Q: The target is a YpoC-like domain-containing protein from Sporosarcina: MNQEELKESVRQTLELWSEQKPNLEKAYAVRDESRMLLLKPAIEQLERLIRQSGTEEHPHTNRIQYVLEPYNYTERIEFIKLQNTSHYALVQLTMLYDEVKKKAARLRVQR

The starting nanobody is: DVQLVESGGGLVQAGGSLRLSCAASGFTFPTLFTYWGRQAPGKGREWVSGILVEDGKIAYASSVKGRFTISRDNAKNTLYLQMNNLKPEDTALYYCAKFALTPSDPSARVYRNYWGQGTQVTVSS

The two are predicted to dock like this:
């Protein structure tokens, strides 16, 4: 995938997120039973975006990671899935979206 | 082309029942989540009930739990919403939706929501 295609995928995913987030915030605020089911689409679409960004070698550790991979991604996404009844799961997911947005913004300045 | 067509809406007295149907066609690509939403006049869209396709898990919004029942018939590609003990507050445009990967690329990079046009439910007191 070239960077232009990746930027468009990011834009589309963030647009879905902006539509989902108010419903999720309302559901978690009142501990609505549906909150866990509503969280799954938002998790799945982010995971797919990160996976489809492709891999790269980290410049300092030489470990292989996804281009859009957030810090401690594996642990944080596992926490969100395992603790999906907790409002903190929504907070963590929101932070992951913000980090991906920032990483994607850096792609437009690289050649 | 993908299509979602809702039917079964109408005018009903409070305490009454209606059964909504949503016929889906053209979805030859993976669906993650299929659901009913509603929009009352002057209000935003509200999630009502949904099914995760992979494992069949179902959830209901608190406002409808115990009164509404979601179901599906996979052979007919049809989603149902049985609505019992209807209240004036249930008056809304009811739409079905699918959260699925895009149809034009089997390696699709994003999910999208696909919506029908909706069917009107009006509950009189």
């Amino acid at each position: 995938m070239n960077q232009e295609e990746l930027k468009e995928s990011v834009r589309q995913t963030l647009e879905l997120w902006s539509e989902q987030k108010p419903n999720l915030e309302k559901a978690y605020a009142v501990r609505d039973e549906s909150r866990m089911l509503l969280l799954k689409p938002a998790i799945e679409q982010l995971e797919r975006l990160i996976r489809q960004s492709g891999t790269e070698e980290h410049p300092h550790t030489n470990r292989i990671q996804y281009v859009l991979e957030p810090y401690n991604y594996t642990e944080r996404i596992e926490f969100i899935k395992l603790q999906n009844t907790s409002h903190y799961a929504l907070v963590q997911l929101t932070m992951l979206y913000d980090e991906v947005k920032k990483k994607a913004a850096r792609l437009r300045v690289q050649r | 082309d993908v299509q979602l067509v809702e039917s079964g809406g109408g005018l009903v007295q409070a305490g009454g029942s209606l059964r909504l149907s949503c016929a889906a066609s053209g979805f030859t690509f993976p669906t993650l989540f299929t659901y009913w939403g509603r929009q009352a006049p002057g209000k935003g869209r509200e999630w009502v009930s949904g099914i995760l396709v992979e494992d069949g898990k179902i959830a209901y919004a608190s406002s409808v739990k115990g009164r509404f029942t979601i179901s599906r018939d996979n052979a007919k590609n049809t989603l149902y919403l049985q609505m019992n003990n209807l209240k004036p507050e249930d008056t809304a445009l009811y739409y079905c939706a699918k959260f699925a990967l895009t149809p034009s690329d089997p390696s699709a990079r994003v999910y999208r929501n696909y919506w029908g046009q909706g069917t009107q439910v009006t509950v009189s007191s």

A: All structures and outcomes here are predictions of interface quality, with no experiments behind them.

Q: Numbering each chain sequentially, what does L32Y do in the binder's CDR1?

A: L32 rests against target P41 and E44. The variant ranks far worse than its parent, the starting design, and cannot be placed reliably on the target. Tyrosine may be too bulky for this spot on the helix.

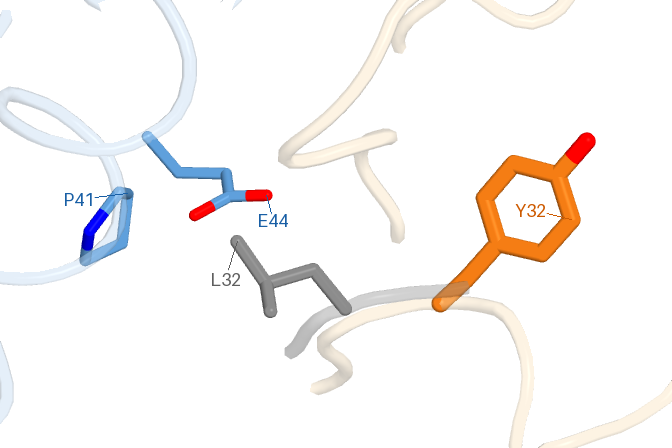
L32Y is overlaid on the parent's pose near target P41 and E44, with the old side chain gray, the new one orange and target residues blue. The close-ups each come from a single predicted structure, whose polar contacts are dashed; the description keeps to bonds found in a majority of the models.

Q: What about V110F+R112V in CDR3?

A: V110 sits against target S9 and Q12, while R112 grazes Q12 and L16. Together the substitutions are expected to hurt badly, and no dependable pose emerges. Phenylalanine could crowd the helix, but its effect cannot be separated from the loss of arginine.

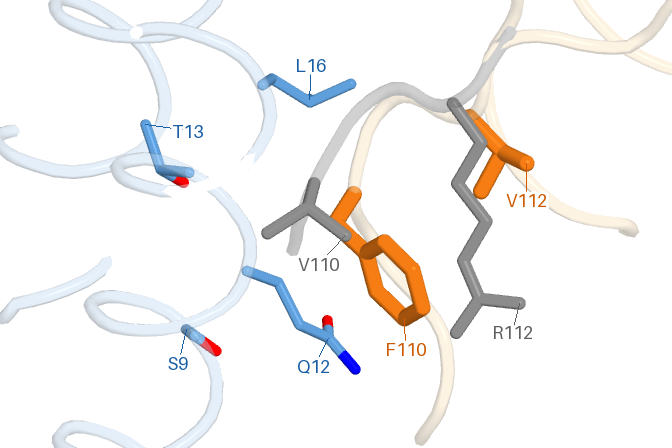
V110F+R112V is overlaid on the parent's pose beside target S9, Q12, T13 and L16.

Q: How does G50A+S107A fare?

A: G50 in CDR2 lightly touches target L37, and S107 in CDR3 just reaches target Q52. This variant ranks worse, with an uncertain placement. Such faint contacts do not explain the result.

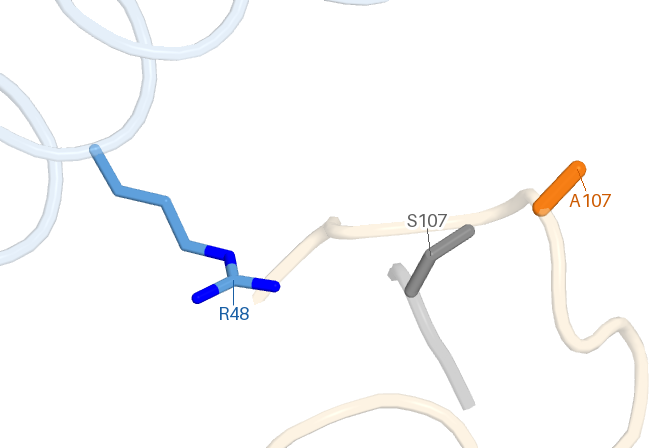
S107A is shown on the parent's pose near target R48.

Q: And V110W by itself?

A: This again replaces the valine lying against target S9 and Q12. It ranks far worse and has no reliable pose. Both variants with an aromatic residue here do poorly, suggesting that the space suits a compact side chain.

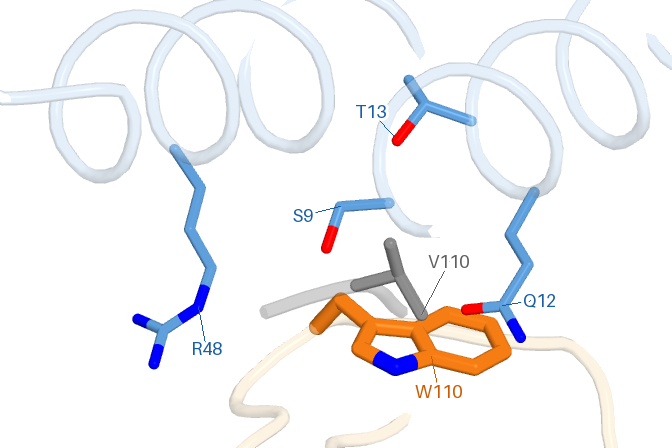
V110W is shown on the parent's pose with target S9, Q12, T13 and R48.

Q: What happens with R109W?

A: R109 in CDR3 lies against target M1 and Q52. Tryptophan is expected to hurt a great deal, and its contacts are uncertain. A rigid double ring may be unable to follow the surface as a long, flexible arginine can.

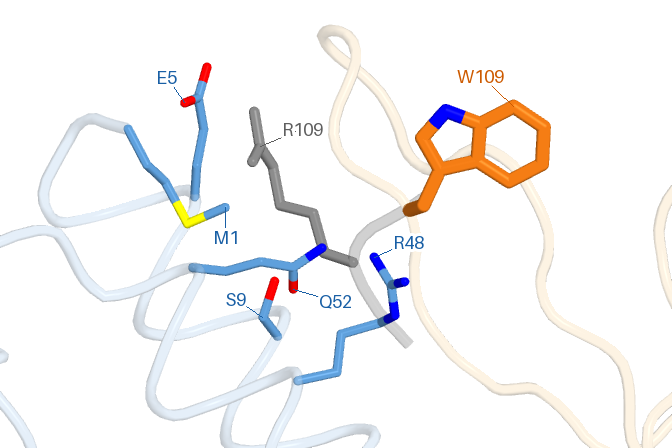
R109W appears with target M1, E5, S9, R48 and Q52.

Q: How does R109Y compare with the parent?

A: It replaces the same arginine beside target M1 and Q52, and ranks worse, again without a trustworthy pose. The penalty is milder than with tryptophan, perhaps because tyrosine is smaller, but neither ring offers arginine's charge or flexibility.

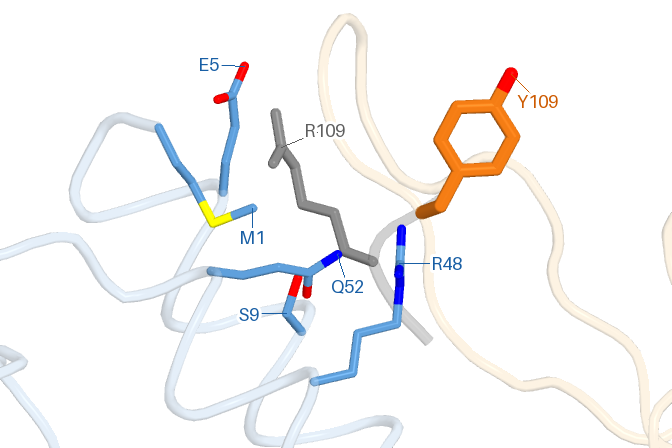
R109Y appears with target M1, E5, S9, R48 and Q52.

Q: What about A108S+R109K?

A: A108 brushes target R48 and Q52, next to where R109 meets M1 and Q52. The pair is expected to hurt and leaves the placement unresolved. Lysine keeps the positive charge, so arginine's reach or shape may matter, although the serine could also be responsible.

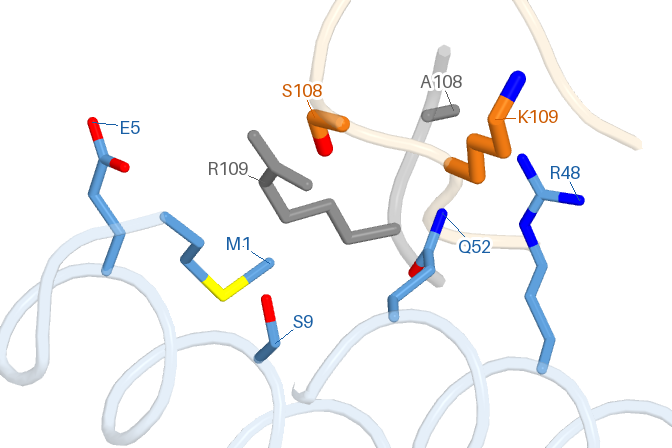
A108S+R109K is overlaid on the parent's pose near target M1, E5, S9, R48 and Q52.

Q: What does F33L do?

A: F33 in CDR1 contacts target L37, L38 and P41, a nonpolar patch. The variant ranks far better and becomes the parent. L33 keeps only the L37 contact, but binder L32 now reaches target K40, and framework W47 reaches target L37. The smaller, still hydrophobic side chain probably lets its neighbors settle closer, so a residue can touch less while the interface improves.

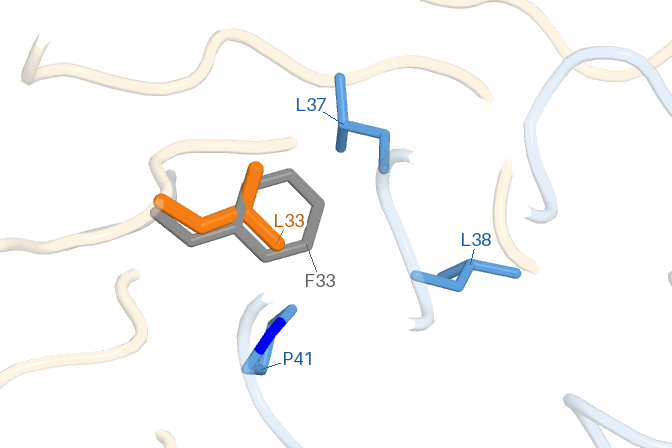
F33L is shown beside target L37, L38 and P41.

Q: From that parent, how does L33Y+I58W do?

A: L33 rests on target L37, which I58 in CDR2 only skims. The pair ranks far worse. The binder shifts, with Y33 meeting target L16 and P41 and W58 finding no lasting contact. Binder L32 loses target P41 and E44, and W47 loses L37. A ring at position 33 may push the neighbors out of place, consistent with F33L, though I58W could contribute.

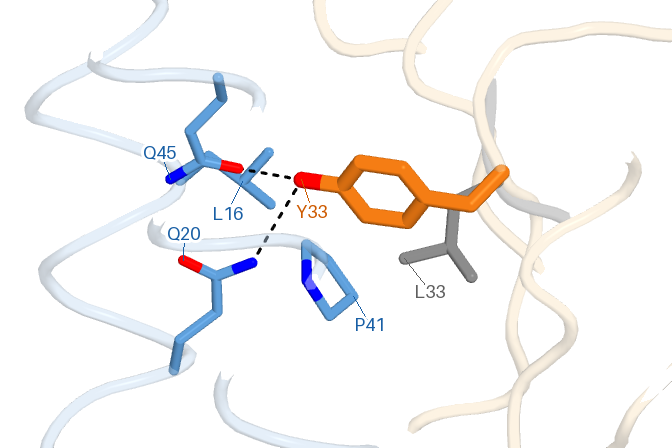
L33Y is shown near target L16, Q20, P41 and Q45, with the parent overlaid on the variant's pose.

Q: And L101R in CDR3?

A: L101 leans on target R48. This substitution is expected to hurt severely. The new arginine still lies against R48, bringing positive charges close together. Repulsion is the likely cost, whereas leucine can cover the nonpolar part of an arginine side chain without that penalty.

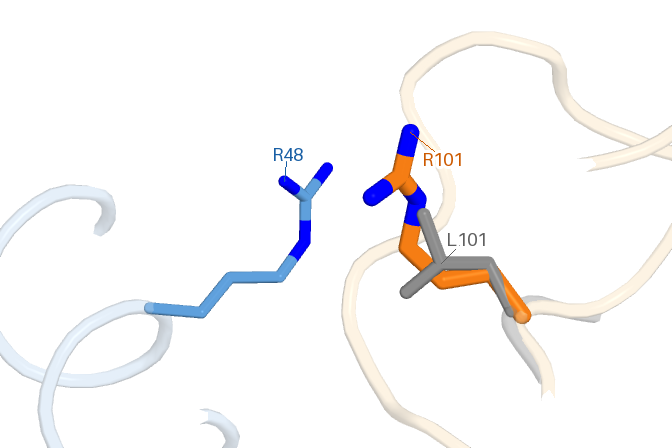
L101R is shown next to target R48.

Q: What is the effect of E54Y?

A: E54 in CDR2 sits near target E44, another negative residue. The variant ranks far worse and cannot be positioned with confidence. Target K40 is also nearby, so attraction to that lysine may outweigh repulsion from E44, or the ring may simply fit poorly.

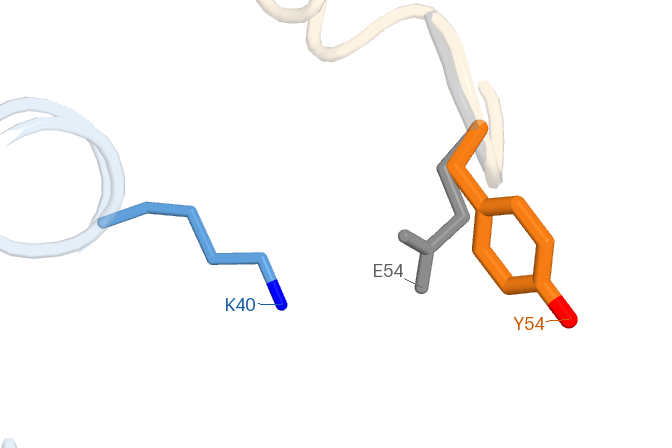
E54Y is overlaid on the parent's pose beside target K40.

Q: How about T102G+D105G?

A: Neither of these CDR3 residues keeps in contact with the target. The pair is expected to help, and joins F33L in the new parent. G102 still makes no stable contact, and G105 just grazes target E5, so the contacts explain little. Glycines may let the loop relax, or removing aspartate may ease repulsion near E5, but neither substitution can be credited alone.

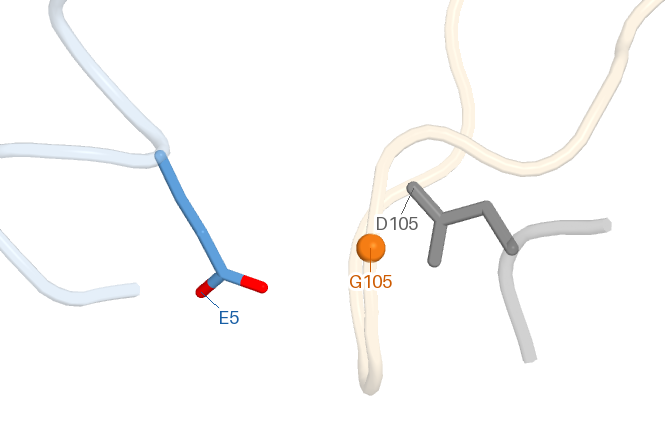
D105G is shown near target E5, with the earlier parent overlaid on the variant's pose.

Q: What does L32Y+R112T do on this parent?

A: L32 now lies against target K40, P41 and E44, while R112 only brushes target Q12. The variant ranks far worse, with no convincing placement. Since L32Y alone does similarly in the starting design, tyrosine is a plausible cause, although R112T is not isolated.

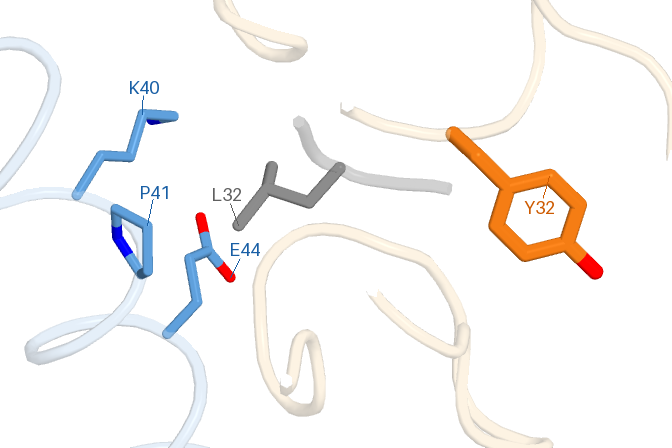
L32Y is shown on the parent's pose with target K40, P41 and E44.

Q: And N113I?

A: N113 in CDR3 makes glancing contact with target L16. Isoleucine is expected to hurt. It does settle against L16, while binder L33 gains target P41 and V110 gains target Q12. These added contacts leave the lower ranking unexplained.

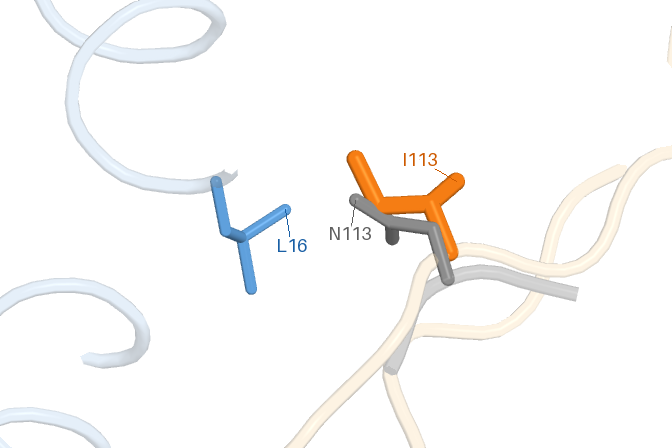
N113I is shown beside target L16.

Q: Where does L101W+P106R rank?

A: In the parent's CDR3, L101 contacts target R48 and P106 contacts target E5. The variant ranks worse. W101 spans R48 and Q52, and binder V110 gains target Q12, but R106 has no steady partner and binder R109 loses a backbone hydrogen bond with R48. Either the bulky ring or the loss of proline's rigidity could be reshaping the loop.

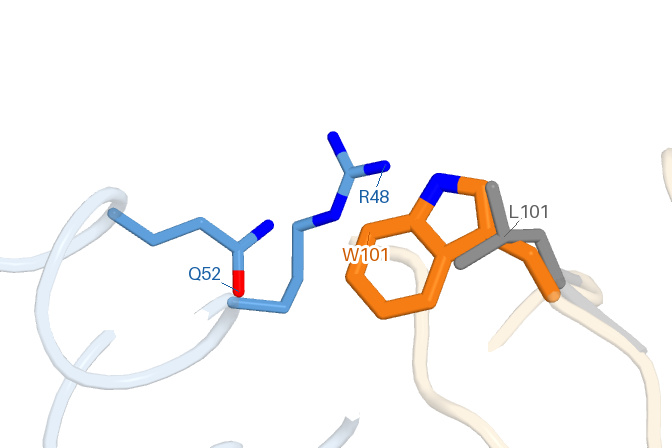
L101W is shown with target R48 and Q52.

Q: What about L52Y?

A: L52 in CDR2 nestles against target L37 and K40. The substitution is expected to hurt. Y52 keeps only K40, binder L33 and W47 also lose L37, and L32 loses K40. Elsewhere, binder S104 gains a hydrogen bond to target S9 and V110 reaches Q12. Those gains apparently cannot offset the disrupted hydrophobic cluster around L37.

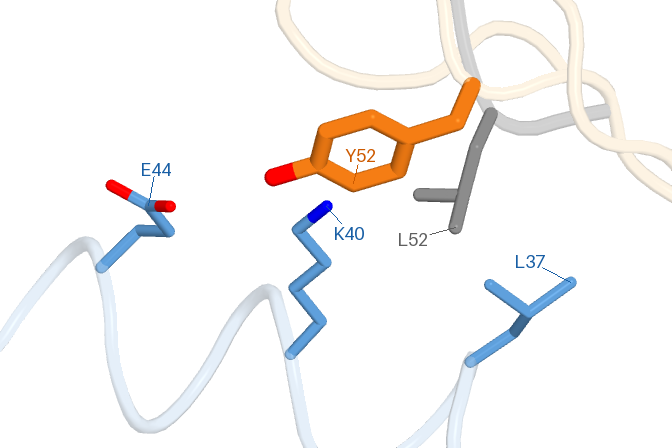
L52Y is shown near target L37, K40 and E44.

Q: Which design ranks best overall?

A: The one carrying F33L+T102G+D105G, which ranks far better than the start and has a confidently predicted interface. Its sequence is: DVQLVESGGGLVQAGGSLRLSCAASGFTFPTLLTYWGRQAPGKGREWVSGILVEDGKIAYASSVKGRFTISRDNAKNTLYLQMNNLKPEDTALYYCAKFALGPSGPSARVYRNYWGQGTQVTVSS

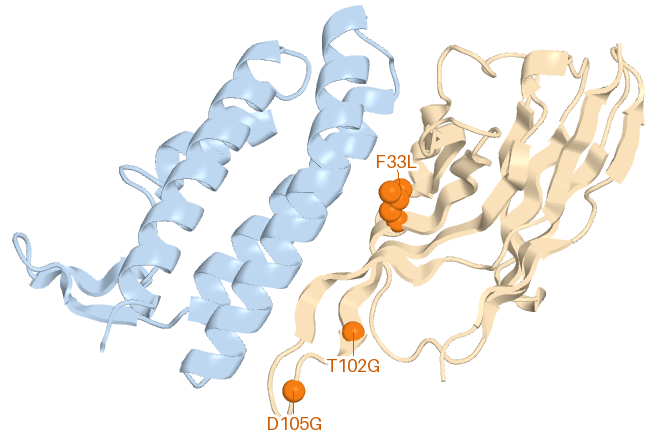
The whole complex shows the target in pale blue, the binder in pale orange and F33L, T102G and D105G as orange spheres.

Q: What does this target want from a binder?

A: The predictions favor closely fitting, mostly nonpolar side chains along the target helix from S34 to E44. Binder L33, W47, L52 and A59 gather around target L37, while L32 covers K40, P41 and E44. Leucine is preferred to the aromatic alternatives tried at binder positions 32, 33 and 52.

In CDR3, the favored design sets F99 against target L16, P41 and Q45, and Y111 against E44, Q45 and R48, though neither ring is varied. It keeps neutral L101 on target R48, compact V110 on S9 and P106 on E5, with R109 making backbone hydrogen bonds to R48 and Q52. Glycines at binder positions 102 and 105 are favored as a pair.

Polar contacts complete the modelled interface: binder S62 hydrogen-bonds to target D32, and binder K65 and E54 form salt bridges with target E33 and K40, respectively. The predictions argue against a positive charge at binder position 101, aromatic rings at 54, 109 or 110, and trading the packing around target L37 for extra contacts elsewhere.